# A nanobody against acyl carrier protein

A phenylalanine projects from an acidic helix of the acyl carrier protein of Bombilactobacillus bombi, offering a greasy patch amid carboxylates. Our binder, a nanobody of 124 residues, covers that patch.

Target sequence: MTKDEIFEKVKTIIVQQTGISKEKIFLNSNIKNDLNVDSLDIFEVINELEDQFKIRIEDETGIETVGDLVNFVHHQLSIN

Starting nanobody: QVKLEESGGGSVQTGGSLRLTCAASGRTDSVRSYGWFRQAPGKEREFVSGIVASTGWTGYADSVKGRFTISRDNAKNTVDLQMNSLKPEDTAIYYCAAHLYGNRLRGQERYAYWGQGTQVTVSS

The predicted pose of the binder on its target:
């Protein structure tokens, strides 16, 4: 999958789990600060990402923005 | 159907530790994730910690991160919450809850099954 395709799926997941408007989600959006996603929503977004992409997320270190998350997912798919 | 039963609650002094256990039974293969929630008197119920059934990914509320550890024992079909460095602010009824596959709800409403709750009281 391309990073653009991953970004679109990530946006859809964030909208579904949080109710945030899709038009407010950018690659440089800070997940906690710009999108105001709480700990339960973050937990469930990660859960859905693992399920839809068939990946494991063992360590979230360095993931602060949506773009960081897209890059992480892209990398994880390359090693499967 | 999933049945959840909490145990391990009690009274402890500030700085103490408790271990809560949630025993899950029934159609536990349908569970996507387990969560621990708590409700203090006069407050809204809040998320404490969660664990993804298939991958073991864990999440924590900021207020408990570093002090609480969630874990799962597949053989016993239990989900434990180890609570260390307890504070009076941790006093609440603690609930185990299950989020099933196929549920598209948001927030706490994702969690279709709930235990009866277990009281944790932390004294100064």
């Amino acid at each position: 999958m391309t990073k653009d395709e991953i970004f679109e799926k990530v946006k859809t997941i964030i909208v579904q789990q949080t109710g945030i408007s899709k038009e407010k989600i950018f690659l440089n959006s800070n997940i906690k600060n710009d999108l105001n996603v709480d700990s339960l929503d973050i937990f469930e977004v990660i859960n859905e990402l693992e399920d839809q992409f068939k990946i494991r997320i063992e360590d979230e270190t360095g993931i602060e923005t949506v773009g960081d998350l897209v890059n992480f997912v892209h990398h994880q798919l390359s090693i499967n | 159907q999933v049945k959840l039963e909490e145990s391990g609650g009690g009274s402890v002094q500030t700085g103490g530790s408790l271990r809560l256990t949630c025993a899950a039974s029934g159609r536990t293969d349908s569970v996507r994730s387990y969560g621990w929630f708590r409700q203090a008197p006069g407050k809204e119920r809040e998320f404490v910690s969660g664990i993804v059934a298939s991958t073991g990914w864990t999440g924590y509320a900021d207020s408990v991160k570093g002090r609480f550890t969630i874990s799962r024992d597949n053989a016993k079909n239990t989900v434990d919450l180890q609570m260390n460095s307890l504070k009076p602010e941790d006093t609440a009824i603690y609930y185990c809850a299950a989020h099933l596959y196929g549920n598209r709800l948001r927030g706490q409403e994702r969690y279709a099954y709930w235990g009866q709750g277990t009281q944790v009281t932390v004294s100064s």

Numbering runs sequentially along each chain, without an antibody scheme. All structures and effects here are computed, with each outcome reflecting how a prediction rates the interface, and nothing is measured.

The phenylalanine is target F43, flanked by L40, I46 and the acidic D41, E44, E48, E50 and D51. Initially, the binder's framework meets L40, CDR1 and CDR2 surround F43, and CDR3 reaches E44 and the stretch from V15 to G19. Each candidate is built from the incumbent, the best design so far, and compared with it. Mutated residues always belong to the binder, and the partners they touch belong to the target.

## W57->N + R110->Y

W57 in CDR2 lies against target F43, I46, I57 and E60. R110 in CDR3 hydrogen bonds to Q17, pairs with D41 and touches E44. Computed binding goes down sharply, and no reliable pose emerges. Losing a large ring and a salt bridge together may be too costly.

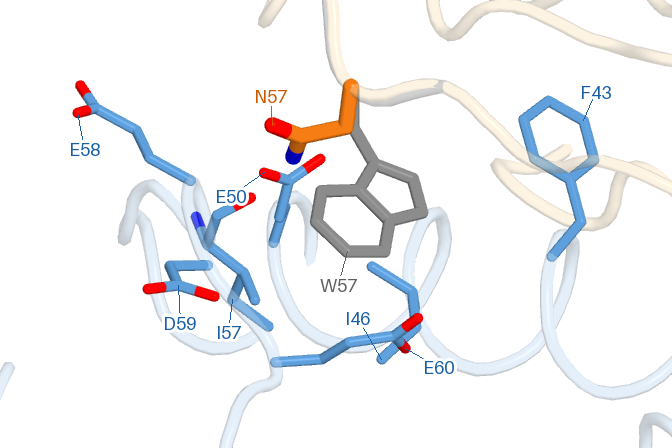
W57->N overlaid on the earlier pose near target F43, I46 and I57, with the old side chain gray, the new one orange and target residues blue. Throughout, dashed lines are the polar contacts of just the one model drawn; only those that persist from model to model count as bonds in the text.

## W57->K + R110->I + Y111->H

The same two positions change along with Y111 in CDR3, which touches L40 and hydrogen bonds to E44. This candidate is predicted to bind worse. The nanobody docks differently: K57 meets N47 and pairs with D51, I110 has no stable partner, and H111 grazes D41. One new salt bridge apparently cannot replace the original anchors.

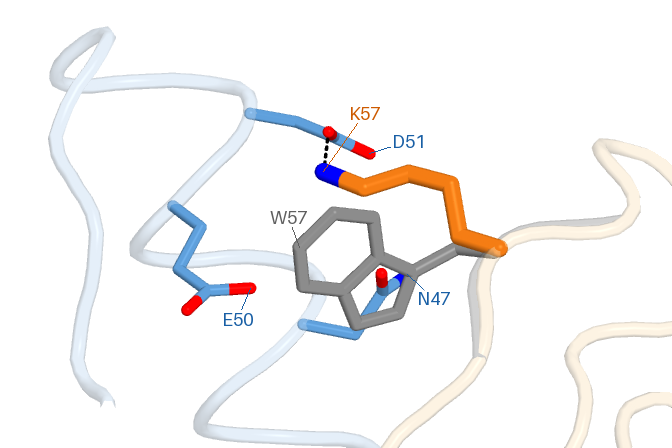
W57->K near target N47, E50 and D51, with the old binder overlaid on the new pose.

## T55->A + W57->L + G59->A

Within CDR2, T55 hydrogen bonds to E50, W57 covers the hydrophobic patch, and G59 skims F43. The trio is predicted to be harmful. A59 now rests on F43, but A55 loses the hydrogen bond and L57 reaches only I46. Leucine probably offers too little surface for this broad patch.

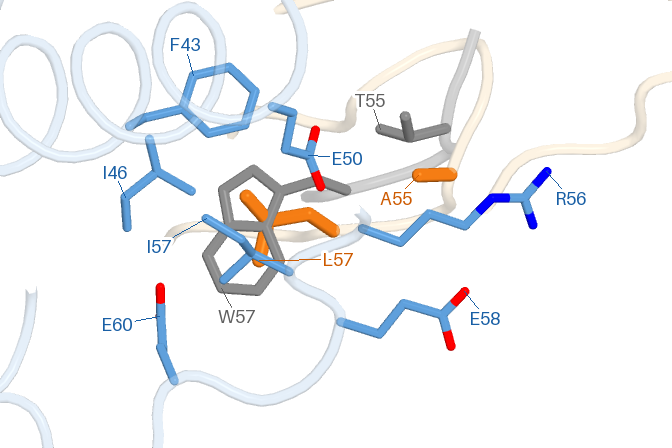
W57->L and T55->A beside target F43, I46, E50 and R56.

## W57->F + R104->K + R110->L

Besides W57 on the patch and R110 at Q17 and D41, this candidate alters CDR3's R104, which makes a backbone hydrogen bond with Q16. The set is predicted to strengthen binding and becomes the incumbent.

F57 keeps target F43, I46 and I57 and adds E58 and D59, while binder S33 gains a hydrogen bond to N47. K104 only brushes Q16, and L110 retains just E44. A well-fitting aromatic ring may outweigh those polar losses, though no mutation is tested alone.

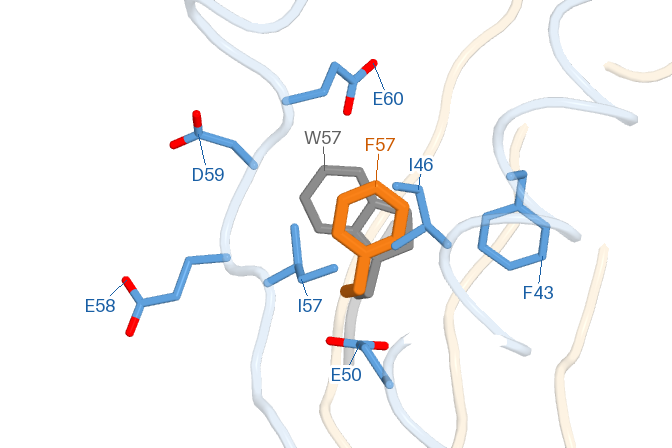
W57->F among target F43, I46, I57, E58 and D59.

## Y34->W + G59->T + Y101->H

Y34 in CDR1 and G59 each graze F43, while Y101 in CDR3 grazes D51. The candidate is predicted to bind far worse and lacks a dependable pose. Larger side chains at 34 and 59 might crowd F43, since a light contact need not mean spare room.

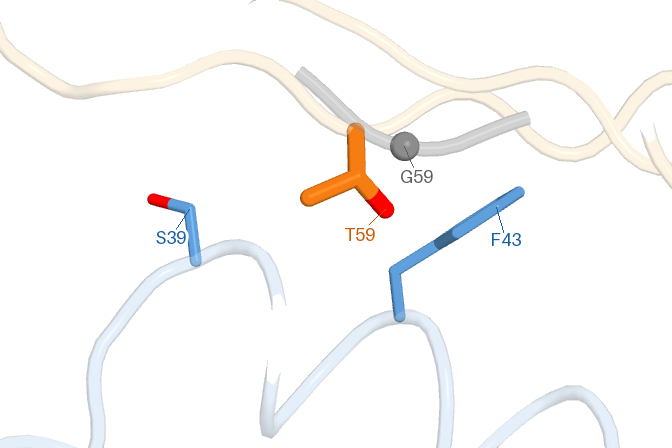
G59->T beside target S39 and F43.

## R32->W + K104->R

R32 in CDR1 pairs with E48 and leans on D51, and K104 lightly touches Q16. Computed binding falls steeply, with no trustworthy pose. Position 104 merely regains its original residue, so suspicion falls on losing the R32 salt bridge in this setting.

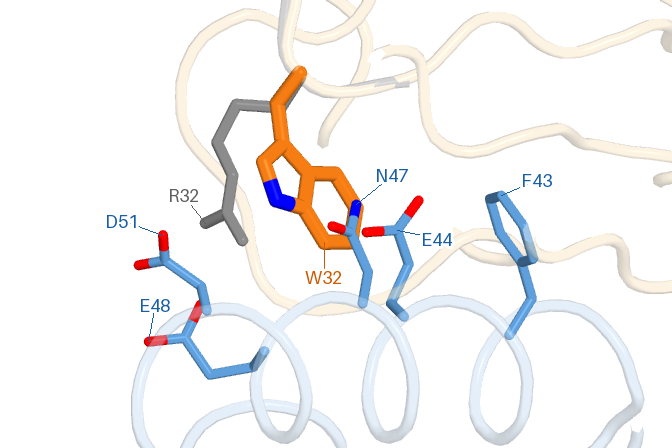
R32->W overlaid on the earlier pose near target N47, E48 and D51.

## R32->W + L110->R

Here the replacement of R32, partner to E48, accompanies a change at L110, which rests on E44. The pair is predicted to weaken binding greatly. W32 lies on N47 and D51, R110 engages Q17 and E44, and K104 pairs with E48. These plausible contacts do not explain the drop.

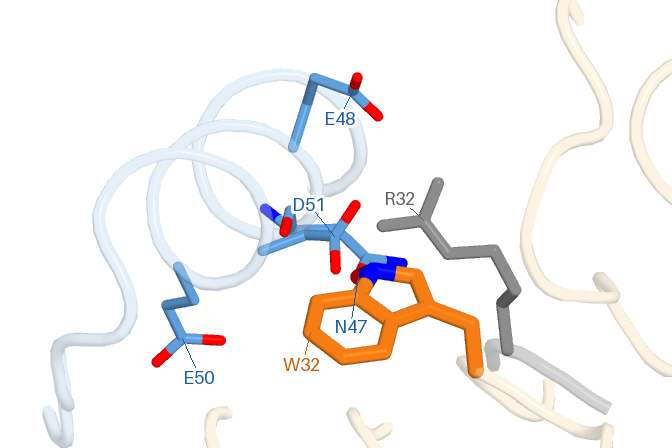
R32->W beside target N47, E48 and D51.

## R32->W + T55->S

R32 again gives up its place at E48. T55 hydrogen bonds to E50, makes a backbone hydrogen bond with R56 and touches both. Computed binding drops heavily, and the pose is uncertain. Serine keeps the hydroxyl but lacks the methyl, which may loosen CDR2 just as CDR1 loses a charge.

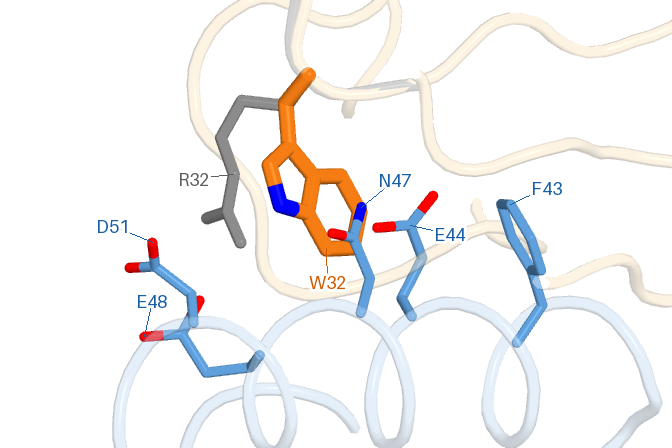
R32->W overlaid on the earlier pose near target E44, N47, E48 and D51.

## R32->Q + I51->R + G107->Y

R32 meets E48 and D51, whereas I51 in CDR2 and G107 in CDR3 only skim F43 and L40, respectively. The combination is predicted to be very harmful, and no convincing pose forms. Glutamine cannot make the salt bridge, and the two bulky newcomers may distort their loops.

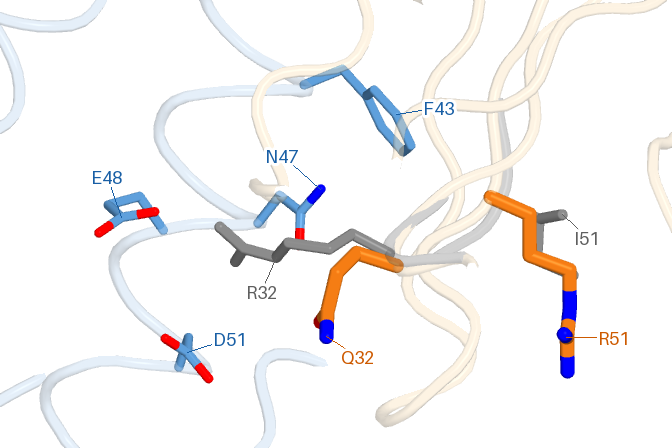
R32->Q and I51->R overlaid on the earlier pose near target F43, E48 and D51.

## R106->L + G107->V

R106 in CDR3 hydrogen bonds to the Q16 backbone and lies along Q17, T18 and G19. Its neighbor G107 grazes L40. This pair is predicted to bind much worse, without a settled pose. Leucine's side chain cannot donate hydrogen bonds, and valine may restrict a turn that suits glycine.

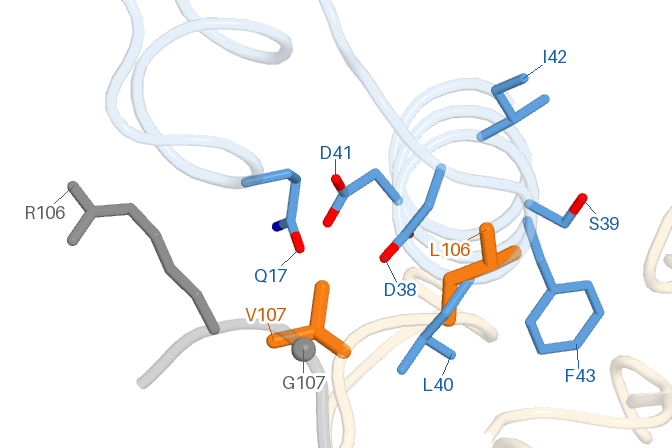
R106->L and G107->V overlaid on the earlier pose near target Q17, L40 and D41.

## T55->V + Y111->I

Both old residues hydrogen bond to glutamates, T55 to E50 and Y111 to E44. Computed binding goes far down, leaving no credible pose. Valine nearly matches threonine in shape, which suggests that the hydroxyl matters, although Y111 loses its hydroxyl and ring at the same time.

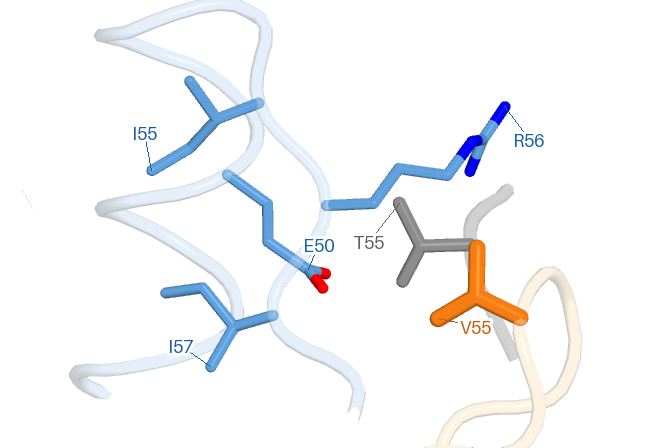
T55->V beside target E50 and R56.

## V52->N + L110->R

V52 in CDR2 sits against F43 and N47, and L110 against E44. The candidate is predicted to bind better and takes over as incumbent.

N52 hydrogen bonds to N47 and E50. R110 recovers its bonds to Q17 and its salt bridge with D41, and binder R32 now also pairs with E44. Both new side chains seem suited to the polar rim around F43. Because L110->R also appears in an earlier losing candidate, its value may depend on its company.

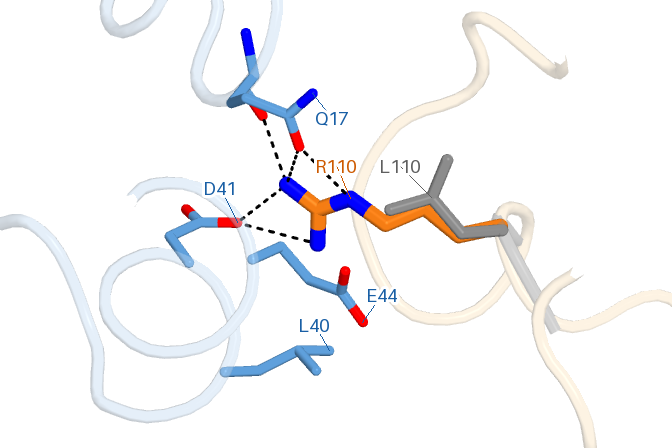
L110->R among target Q17, L40, D41 and E44.

## R32->L + G107->L

R32 now pairs with E44, E48 and D51 and touches N47, while G107 skims L40 and D41. These mutations are predicted to weaken binding severely. L32 keeps only N47, L107 finds no lasting partner, and binder R106 lets go of V15, Q16 and Q17. Bulk at 107 may dislodge its neighbor, compounding the lost salt bridges.

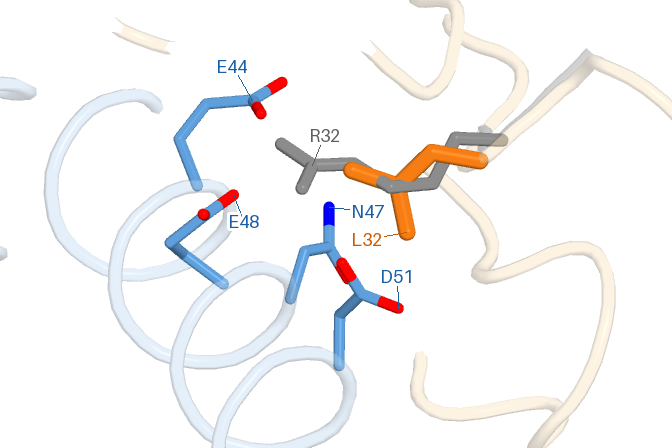
R32->L near target E44, N47, E48 and D51.

## S33->K + R106->K

S33 in CDR1 touches F43 and hydrogen bonds to E44. R106 grips the backbone of V15 and Q16. Computed binding declines sharply. K33 pairs with E44, but binder R32 and H99 lose their bonds to it, and K106 scarcely reaches Q16. Lysine at 33 seems to displace existing partners, while at 106 charge alone probably cannot replace arginine's forked hydrogen-bonding group.

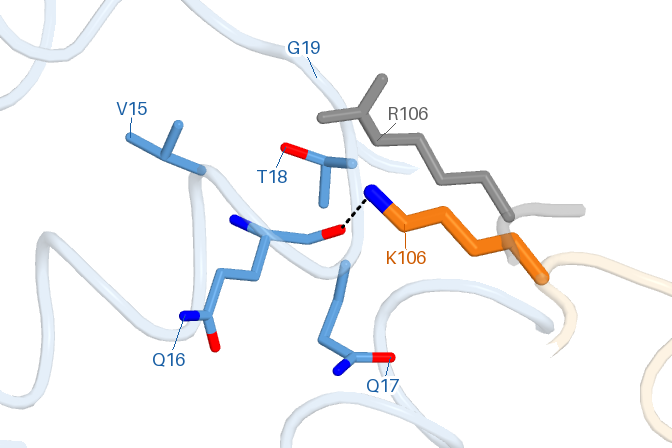
R106->K beside target V15, Q16, Q17, T18 and G19.

## G50->L + Q108->K + Y111->L

G50 in CDR2 grazes F43, Q108 in CDR3 grazes L40, and Y111 contacts both L40 and E44. The set is predicted to be strongly harmful, and the docking is unresolved. Leucine at 111 cannot hydrogen bond to E44, and at 50 it may crowd F43.

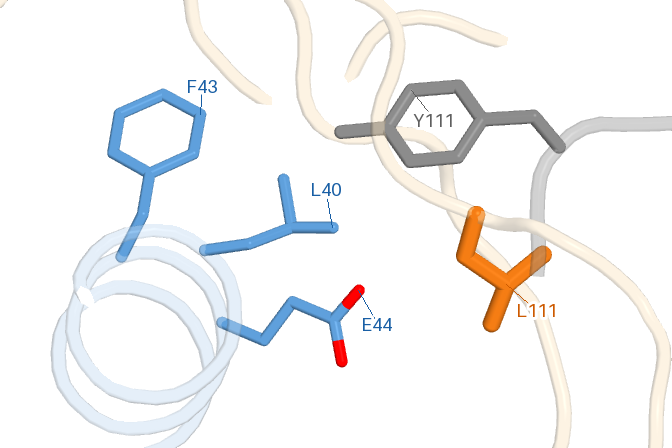
Y111->L near target L40, F43 and E44.

## R32->W + S33->V

R32 holds salt bridges to E44, E48 and D51, while S33 touches F43 and bonds to E44. Computed binding goes up, and this candidate becomes the incumbent.

W32 spreads across N47, E48 and D51, V33 rests on F43, and binder Y101 gains a hydrogen bond to D51. R110 loses its D41 salt bridge. Broad packing apparently compensates for the lost charge. Earlier W32 candidates lacked both V33 and N52, so either may help accommodate the ring.

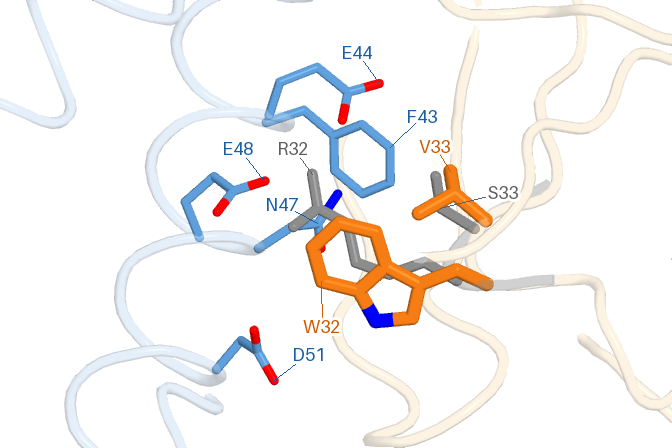
R32->W and S33->V beside target F43, N47, E48 and D51.

## Y101->F + G107->P

Y101 lies on D51 and hydrogen bonds to it, and G107 brushes L40. The candidate is predicted to bind far worse. F101 hardly touches D51. P107 meets L40 and E44, but binder R106 loses its bond to V15 and W32 leaves E48. The missing hydroxyl and a stiffened loop could both contribute.

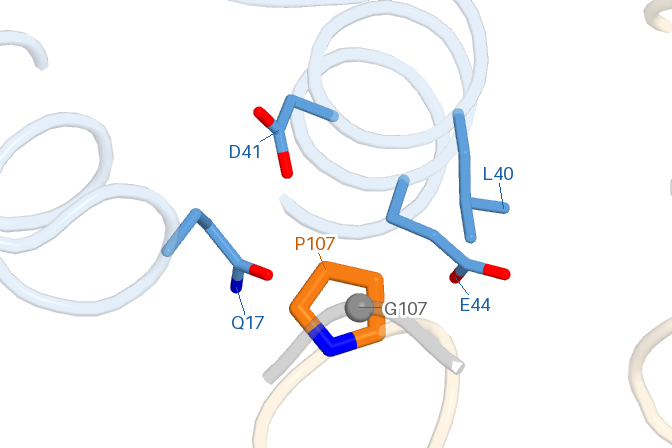
G107->P near target Q17, L40, D41 and E44.

## T55->I + K104->L + R106->L

T55 bonds to E50 and R56, K104 grazes Q16, and R106 holds the V15 and Q16 backbone. The trio is predicted to weaken binding drastically, and no secure pose remains. Hydrocarbon side chains presumably leave these polar partners unsatisfied.

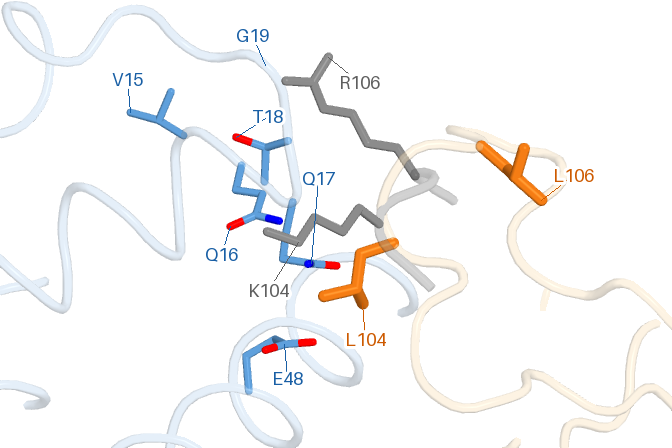
R106->L and K104->L overlaid on the earlier pose near target V15, Q16 and Q17.

## The final design and what the predictions favor

The best design is the incumbent produced by R32->W + S33->V. Overall it carries R32->W + S33->V + V52->N + W57->F + R104->K, with position 110 back at arginine. It is predicted to bind far better than the start, with a confidently modelled interface.

Final sequence: QVKLEESGGGSVQTGGSLRLTCAASGRTDSVWVYGWFRQAPGKEREFVSGINASTGFTGYADSVKGRFTISRDNAKNTVDLQMNSLKPEDTAIYYCAAHLYGNKLRGQERYAYWGQGTQVTVSS

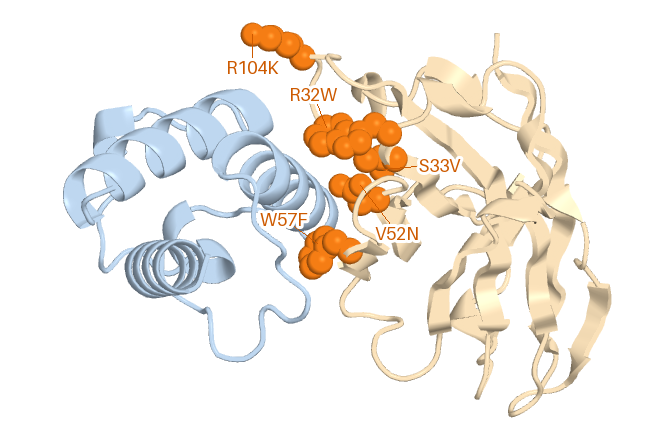
The final complex, with the target pale blue, the binder pale orange and side chains differing from the start shown as orange spheres.

The predictions favor a hydrophobic center. Binder V33, F37, F47 and F57 together cover target L40, F43 and I46, with an aromatic ring preferred at 57. W32 extends the packing over N47, E48 and D51, but is favored only alongside V33 and N52.

Around that center, they favor hydrogen bond donors: binder N52 for target N47, T55 for E50, Y101 for D51, and H99 and Y111 for E44. Arginine suits 106, against the V15 and Q16 backbone, and 110, among Q17, E44 and E48. Framework D62 pairs with target K32.

Since mutations always come in groups, individual blame is uncertain. Still, the predictions argue against enlarging binder glycines 50, 59 and 107, replacing T55, R106 or Y111, and adding lysines simply because the target is acidic.